# Designing a minibinder for a SnoaL-like protein

The target is a bacterial SnoaL-like domain-containing protein, and the sequence shown may be a single domain of it.

Target sequence: MLSQQEISDRFEIQDLVFHYADLVDSKNIKALRETVFTDDAHIDYSAMGGSVGNVDETLEFLQASLTNELFPASQHLNANVQVHLDGDTATGRVMCFNPMLMAIADGQKQMFFLGLWYVDEYRRTGSGWRISRRTEEKSWVFNTPDFMTL

Starting binder, 70 residues long: MKKYEIEISKDGKLKITGSTDPKIAKQGKVIAGFAKFLLENKPTELIKRVMKVFAKVFNKQEGIKITIEE

Predicted starting complex, target first:
């Protein structure tokens, strides 16, 4: 039986991973630093071709790539959230279904889909739960541009 | 270990030197392919902005080197 604290922690971590999706899909990348990641977080997006680094490097990559000029729309549907609590730390595995709309040439757009998992570590901070480590795992891709040979 | 090198010349030409490490080669091909896509489909200002950030970010990794000529 989960304690009241464990129930609260599980809901907060679920809200955290949903908040991440809201920020990236609305292109509010700067808010990730204060509301999603710990200051010392490590993020590895390389399984899907992205950056590997600290929060600053990750936000710079996202701000340069996730723009209306390149990706007018995206959805990160985070679900099947699996969390293992250990006091003030936790691990997680989050399934992500990720439709992406890409602007290719002169008003032409291409929709493609990514299937992936986020393999996470979380830490309880003074401001709430935050992601301290995030690694993408590829599940599948569909209709990706030729440059995304994953 | 041989780095995956991506060179972007002042006139926007792309020179790629691959890697024998499969993981590095896979990541490098995605980055190089994206650079090629930008060169073919997007304005030069966007290419320079995006690839300068990519160089800053990816050059810190072992195995990737992006060089952009002024």
């Amino acid at each position: 039986m989960l304690s009241q604290q464990e129930i609260s922690d599980r809901f907060e971590i679920q809200d955290l991973v949903f908040h991440y999706a809201d920020l990236v899909d609305s292109k509010n990348i700067k808010a990730l630093r204060e509301t999603v990641f710990t200051d010392d977080a490590h993020i590895d997006y390389s399984a899907m071709g992205g950056s590997v680094g600290n929060v600053d490097e990750t936000l710079e990559f996202l701000q340069a790539s996730l723009t209306n000029e390149l990706f007018p729309a995206s959805q990160h549907l985070n679900a099947n959230v699996q969390v293992h609590l250990d006091g003030d730390t936790a691990t997680g595995r989050v399934m992500c279904f990720n439709p992406m709309l890409m602007a290719i040439a002169d008003g032409q757009k291409q929709m493609f889909f990514l299937g992936l998992w986020y393999v996470d570590e979380y830490r309880r901070t003074g401001s709430g739960w935050r992601i301290s480590r995030r690694t993408e795992e590829k599940s599948w891709v569909f209709n990706t541009p030729d440059f995304m040979t994953l | 270990m041989k780095k995956y090198e991506i060179e972007i010349s002042k006139d926007g030409k792309l020179k790629i030197t691959g890697s024998t490490d499969p993981k590095i080669a896979k990541q490098g091909k995605v980055i190089a392919g994206f650079a090629k896509f930008l060169l073919e489909n997007k304005p030069t200002e966007l290419i320079k902005r995006v690839m300068k950030v990519f160089a800053k970010v990816f050059n810190k990794q072992e195995g990737i080197k992006i060089t952009i000529e002024e």

The target's site includes a helical face (E57, E60, F61, A64, S65), strand residues (M102 to A105, K138) and loop residues such as G49 to V52, E69, L70, F147, T149 and L150. All structures and outcomes here are computed predictions, not measurements. Each trial makes one replacement in the running best, which is initially the starting binder.

## 1. F58Y

Problem: What does adding a hydroxyl to this ring in the binder's second helix do?

Solution: F58Y is predicted to weaken binding. Both rings rest against target G50, S51 and F61, and tyrosine adds a hydrogen bond to the target's G49 backbone. Partly burying the hydroxyl may cost more than that bond returns.

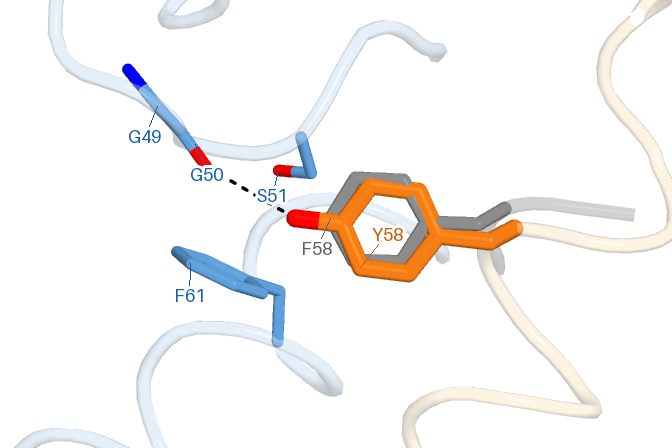
F58Y, with the old side chain gray, the new one orange, and target G49, G50, S51 and F61 blue. Throughout, dashed lines are the polar contacts of just the one model drawn; a bond that most other predictions lack is treated as absent in the text.

## 2. F58N

Problem: How does a small amide fare at the same position?

Solution: F58N comes out far behind in the prediction. The variant cannot be placed reliably on the target. Together with tyrosine, this suggests that target G50, S51 and F61 favor a large, nonpolar partner.

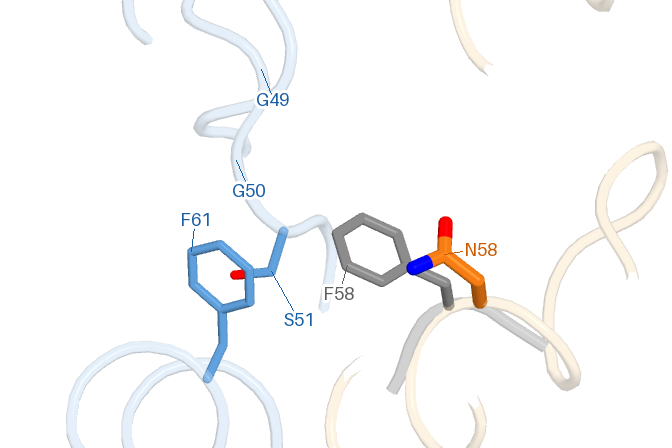
F58N beside target G49, G50, S51 and F61.

## 3. F54I

Problem: Can isoleucine stand in for phenylalanine one turn earlier?

Solution: F54I is predicted to weaken binding sharply. The original ring lies against target F61 and S65, whereas the variant's placement is uncertain. A shorter, branched chain probably cannot cover the same surface.

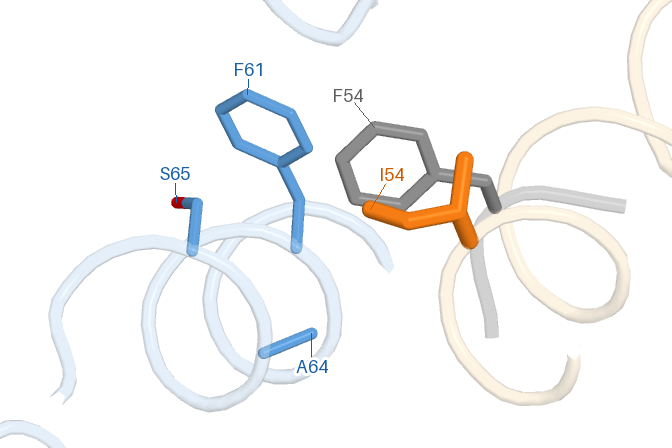
F54I with target F61, A64 and S65.

## 4. V30T

Problem: What if a first-helix valine becomes the similarly shaped but polar threonine?

Solution: V30T is predicted to strengthen binding and joins the running best. Valine only grazes target G49, F147, T149 and L150. Threonine settles against G49 and hydrogen-bonds to the T149 backbone, so a small polar group seems to suit these target loops.

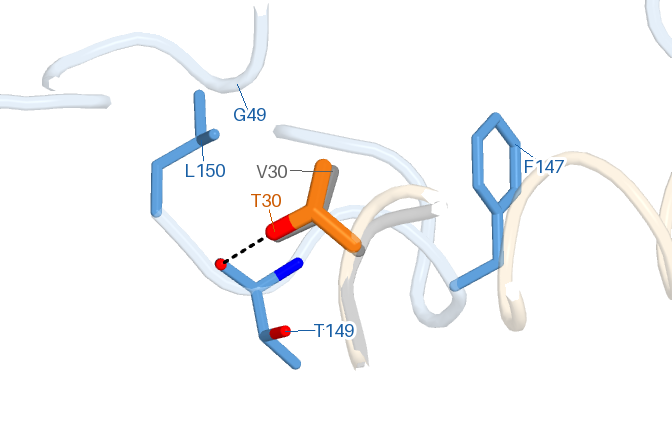
V30T among target G49, F147, T149 and L150.

## 5. P22S

Problem: What follows when a rigid proline in the first helix becomes serine?

Solution: P22S comes out behind in the prediction. Neither residue touches the target steadily. Binder K26 and T30 gain contacts with target T149, but T30 stops resting on target G49, and binder F34 leaves target M102. Proline may help position the helix.

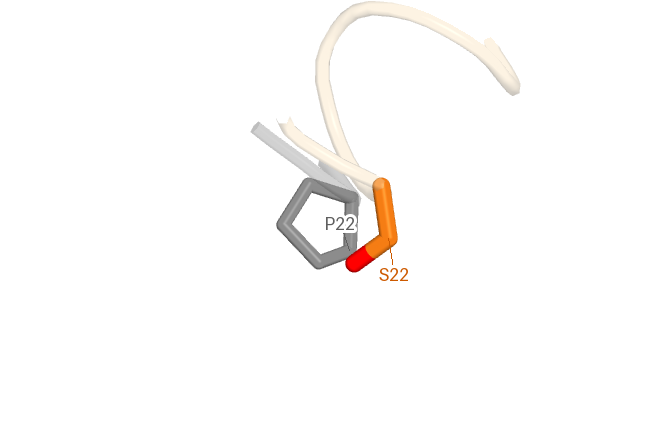
P22S, with no target residue near enough to draw.

## 6. E70K

Problem: Does reversing the charge of the binder's terminal residue matter?

Solution: E70K leaves predicted binding about the same and is not kept. Neither side chain has a steady target contact, which may explain the indifference.

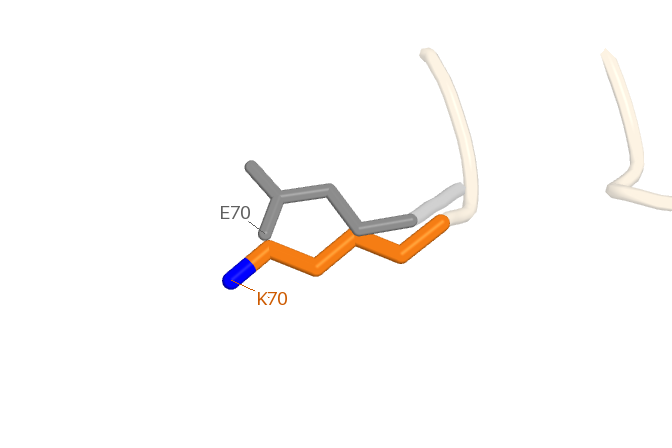
E70K, with no target residue close enough to show.

## 7. R49H

Problem: How does histidine compare with arginine in the second helix?

Solution: The prediction puts R49H far behind. Arginine's salt bridge to target E69 disappears, and binder T30 loses its contact with target G49. Histidine finds no steady partner, probably because it is shorter and mostly uncharged.

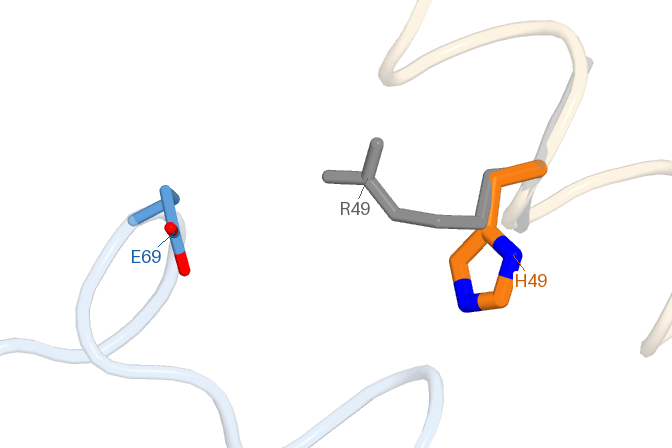
R49H beside target E69.

## 8. L46H

Problem: What about histidine in place of a nearby second-helix leucine?

Solution: L46H is predicted to weaken binding greatly. Leucine only brushes target E69 and L70, while histidine presses on both and hydrogen-bonds to E69. Binder V57 gains contact with target F61, but binder T30 and F34 lose target G49 and M102, respectively. The closer local fit may unsettle the first helix.

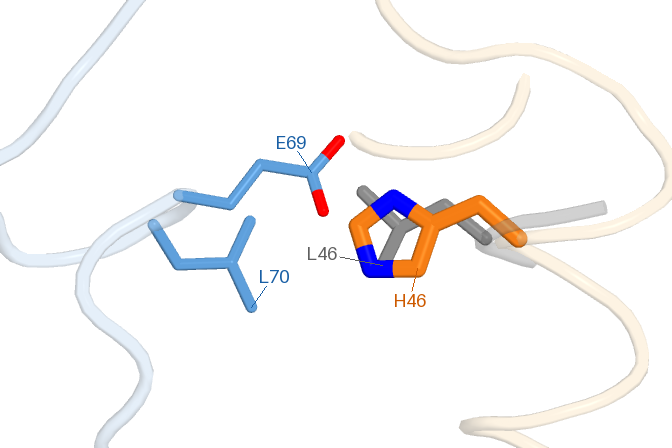
L46H with target E69 and L70.

## 9. Q61V

Problem: What does valine do in the loop after the second helix?

Solution: Q61V comes out far behind in the prediction. Glutamine rests against target V52, while the variant has no dependable bound arrangement. Valine lacks both glutamine's reach and its amide, and either could matter.

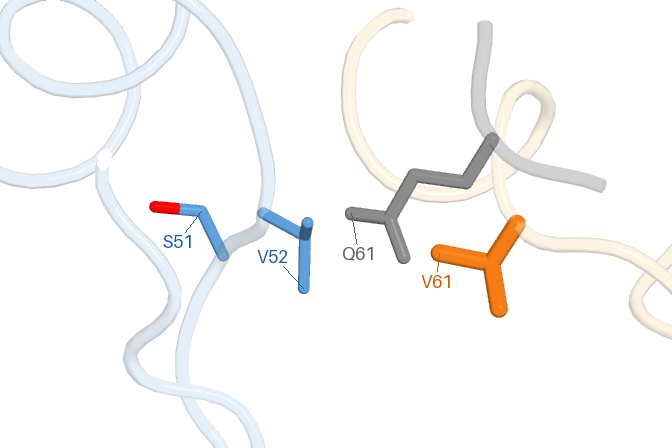
Q61V near target S51 and V52.

## 10. Q61L

Problem: How does leucine, closer to glutamine in size, fare there?

Solution: Predicted binding weakens greatly with Q61L. Leucine still touches target V52. Binder T30 gains a hydrogen bond to target T149, while binder F34 loses target M102. Nonpolar contact alone apparently cannot replace the amide.

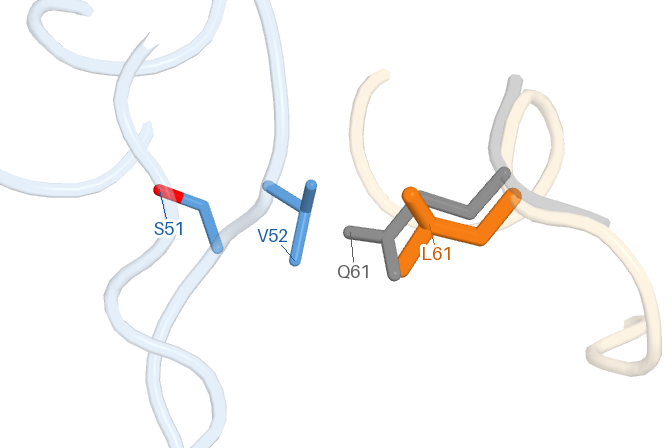
Q61L near target S51 and V52.

## 11. N41Q

Problem: What if the amide side chain ending the first helix grows by one carbon?

Solution: N41Q falls far behind in the prediction. Asparagine skims target I104 and A105, whereas glutamine lies against A105 and hydrogen-bonds to its backbone. However, binder F34 loses target M102, binder K42 its bond to the target's A103 backbone, and binder R49 its salt bridge to target E69. The added length may displace them.

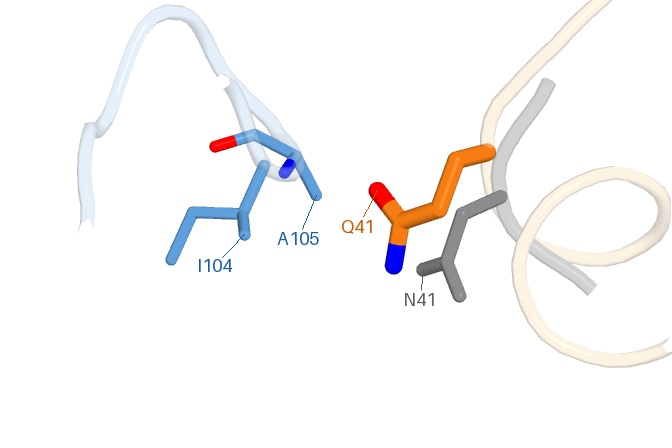
N41Q with target I104 and A105.

## 12. F37R

Problem: Can arginine take the place of a first-helix ring?

Solution: F37R is predicted to weaken binding severely. Phenylalanine covers target M102, I104 and F147, but the variant has no trustworthy placement. Burying a charge on this hydrophobic patch is probably costly.

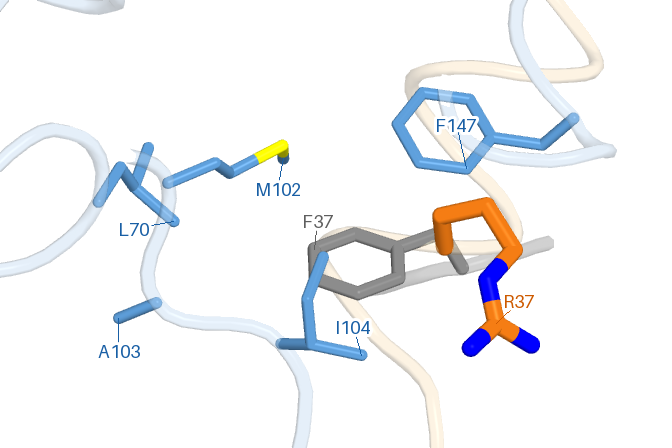
F37R laid onto the earlier design's pose, with target L70, M102, A103, I104 and F147.

## 13. V57N

Problem: What happens when a second-helix valine becomes polar asparagine?

Solution: V57N comes out behind in the prediction. Valine leans on target E57, while asparagine meets target S51 and F61 and hydrogen-bonds to the V52 backbone. Binder K42 shifts its backbone bond from target A103 to E69, and binder Q27 and T30 lose target G50 and G49, respectively. These losses may outweigh the gains.

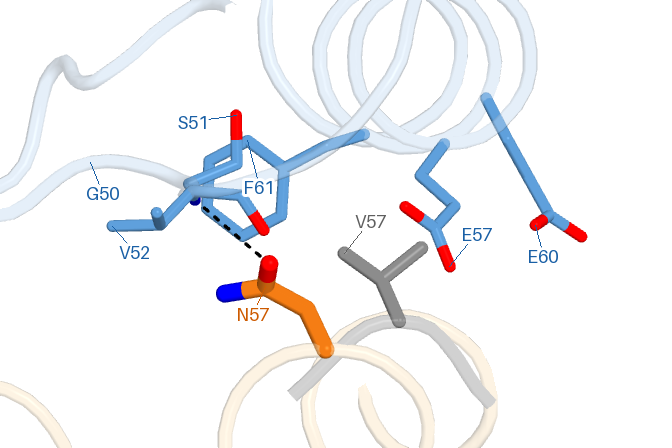
V57N among target G50, S51, V52, E57, E60 and F61.

## 14. F34S

Problem: How does small, polar serine compare with phenylalanine in the first helix?

Solution: The prediction places F34S far behind. The ring contacts target M102 and F147, and without it the binder's position is uncertain. Serine likely leaves this hydrophobic surface uncovered.

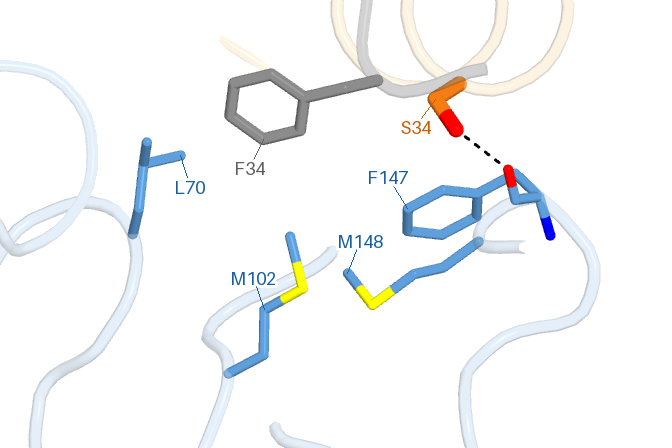
F34S with target L70, M102, F147 and M148.

## 15. K60Y

Problem: What comes of trading a charge for a ring at the second helix's end?

Solution: K60Y is predicted to weaken binding substantially. Both residues lie against target E57, but only lysine forms a salt bridge. Binder K42 gains a bond to the target's E69 backbone, and binder F34 loses target M102. The missing charge pair is a plausible cause.

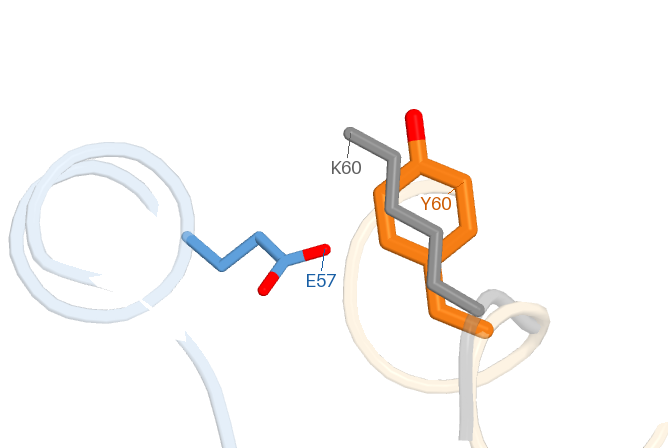
K60Y beside target E57.

## 16. K48E

Problem: What does reversing a charge within the second helix do?

Solution: K48E comes out ahead in the prediction and joins V30T in the running best. Neither residue contacts the target steadily, so contacts do not explain the gain.

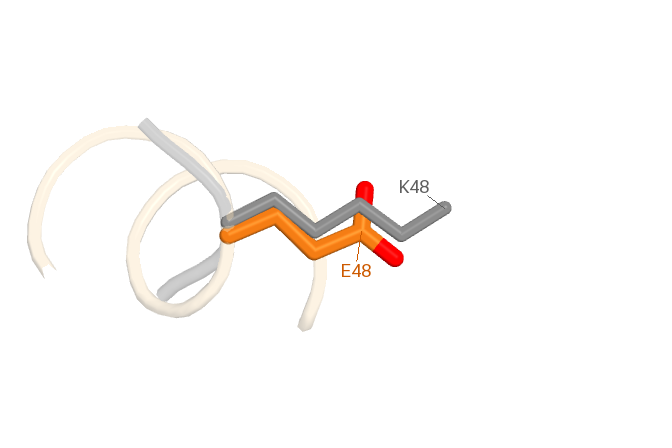
K48E, with no target residue near enough to draw.

## 17. E70K

Problem: Does the terminal charge reversal behave differently alongside K48E?

Solution: E70K again comes out about level in the prediction and is dropped. The position still has no lasting target contact.

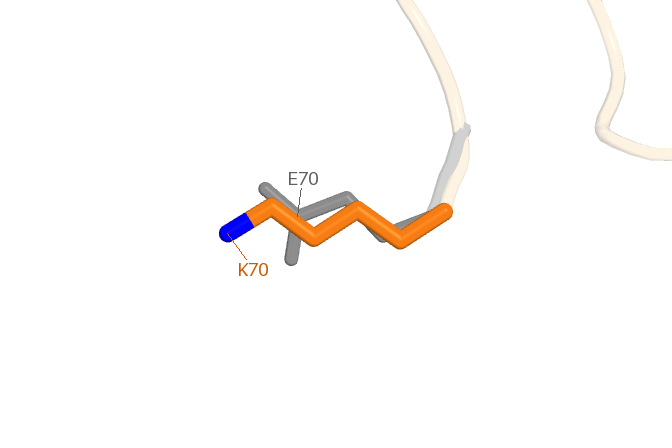
E70K, with no target residue close enough to show.

## 18. K26E

Problem: What if a first-helix lysine becomes glutamate?

Solution: K26E is predicted to weaken binding sharply. Lysine sits near the like charge of target K138, yet glutamate forms no salt bridge there and only grazes target T149 and L150. Binder T30 loses its bond to the T149 backbone, which may contribute.

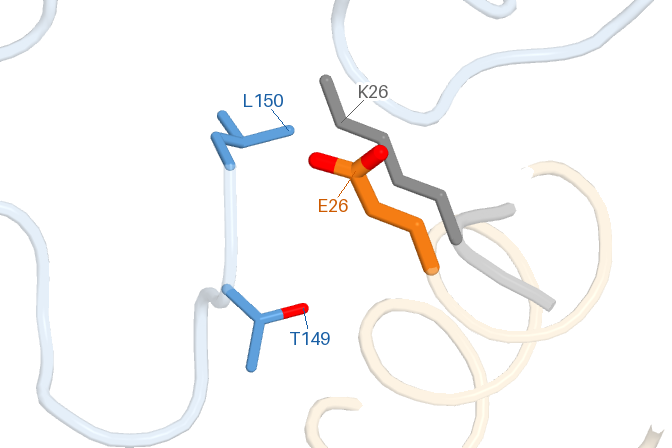
K26E near target T149 and L150.

## 19. Q61E

Problem: Can glutamate, similar in shape but charged, replace the loop glutamine?

Solution: Q61E comes out behind in the prediction. Glutamine here touches target V52 and hydrogen-bonds to its backbone, while glutamate holds no steady contact. Binder Q27, T30 and F34 also lose target G50, G49 and M102, respectively. With valine and leucine, this suggests a preference for a neutral amide that can donate a hydrogen bond.

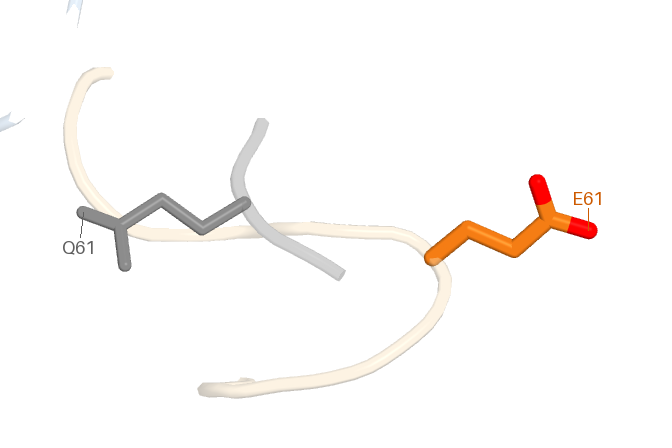
Q61E, with the old binder laid onto the new pose and no target residue near enough to draw.

## The resulting design

The overall best carries V30T and K48E, and comes out far ahead of the start in the prediction, with a confidently modelled interface.

Final sequence: MKKYEIEISKDGKLKITGSTDPKIAKQGKTIAGFAKFLLENKPTELIERVMKVFAKVFNKQEGIKITIEE

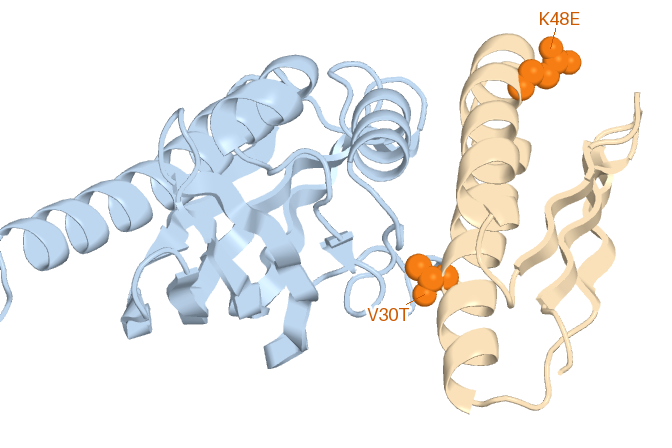
The final complex, with the target pale blue, the binder pale orange and the changed side chains as orange spheres.

## What this target wants

The predictions favor a core of binder phenylalanines: F34 and F37 on the hydrophobic patch around target M102 and F147, and F54 and F58 around target F61. They also favor long, positive side chains at binder R49 and K60, facing target E69 and E57. Binder V53 and K56 both meet target E60, though neither is varied here.

Along the target's backbone, the predictions prefer a small hydroxyl-bearing residue at binder position 30 and glutamine at 61, with binder Q27 and K42 supplying further hydrogen bonds. Elsewhere in the binder they favor P22, K26, N41, L46 and E48, despite little direct contact.

They argue against shrinking the rings or making them polar, removing the salt bridges, and gaining one hydrogen bond at the expense of contacts elsewhere.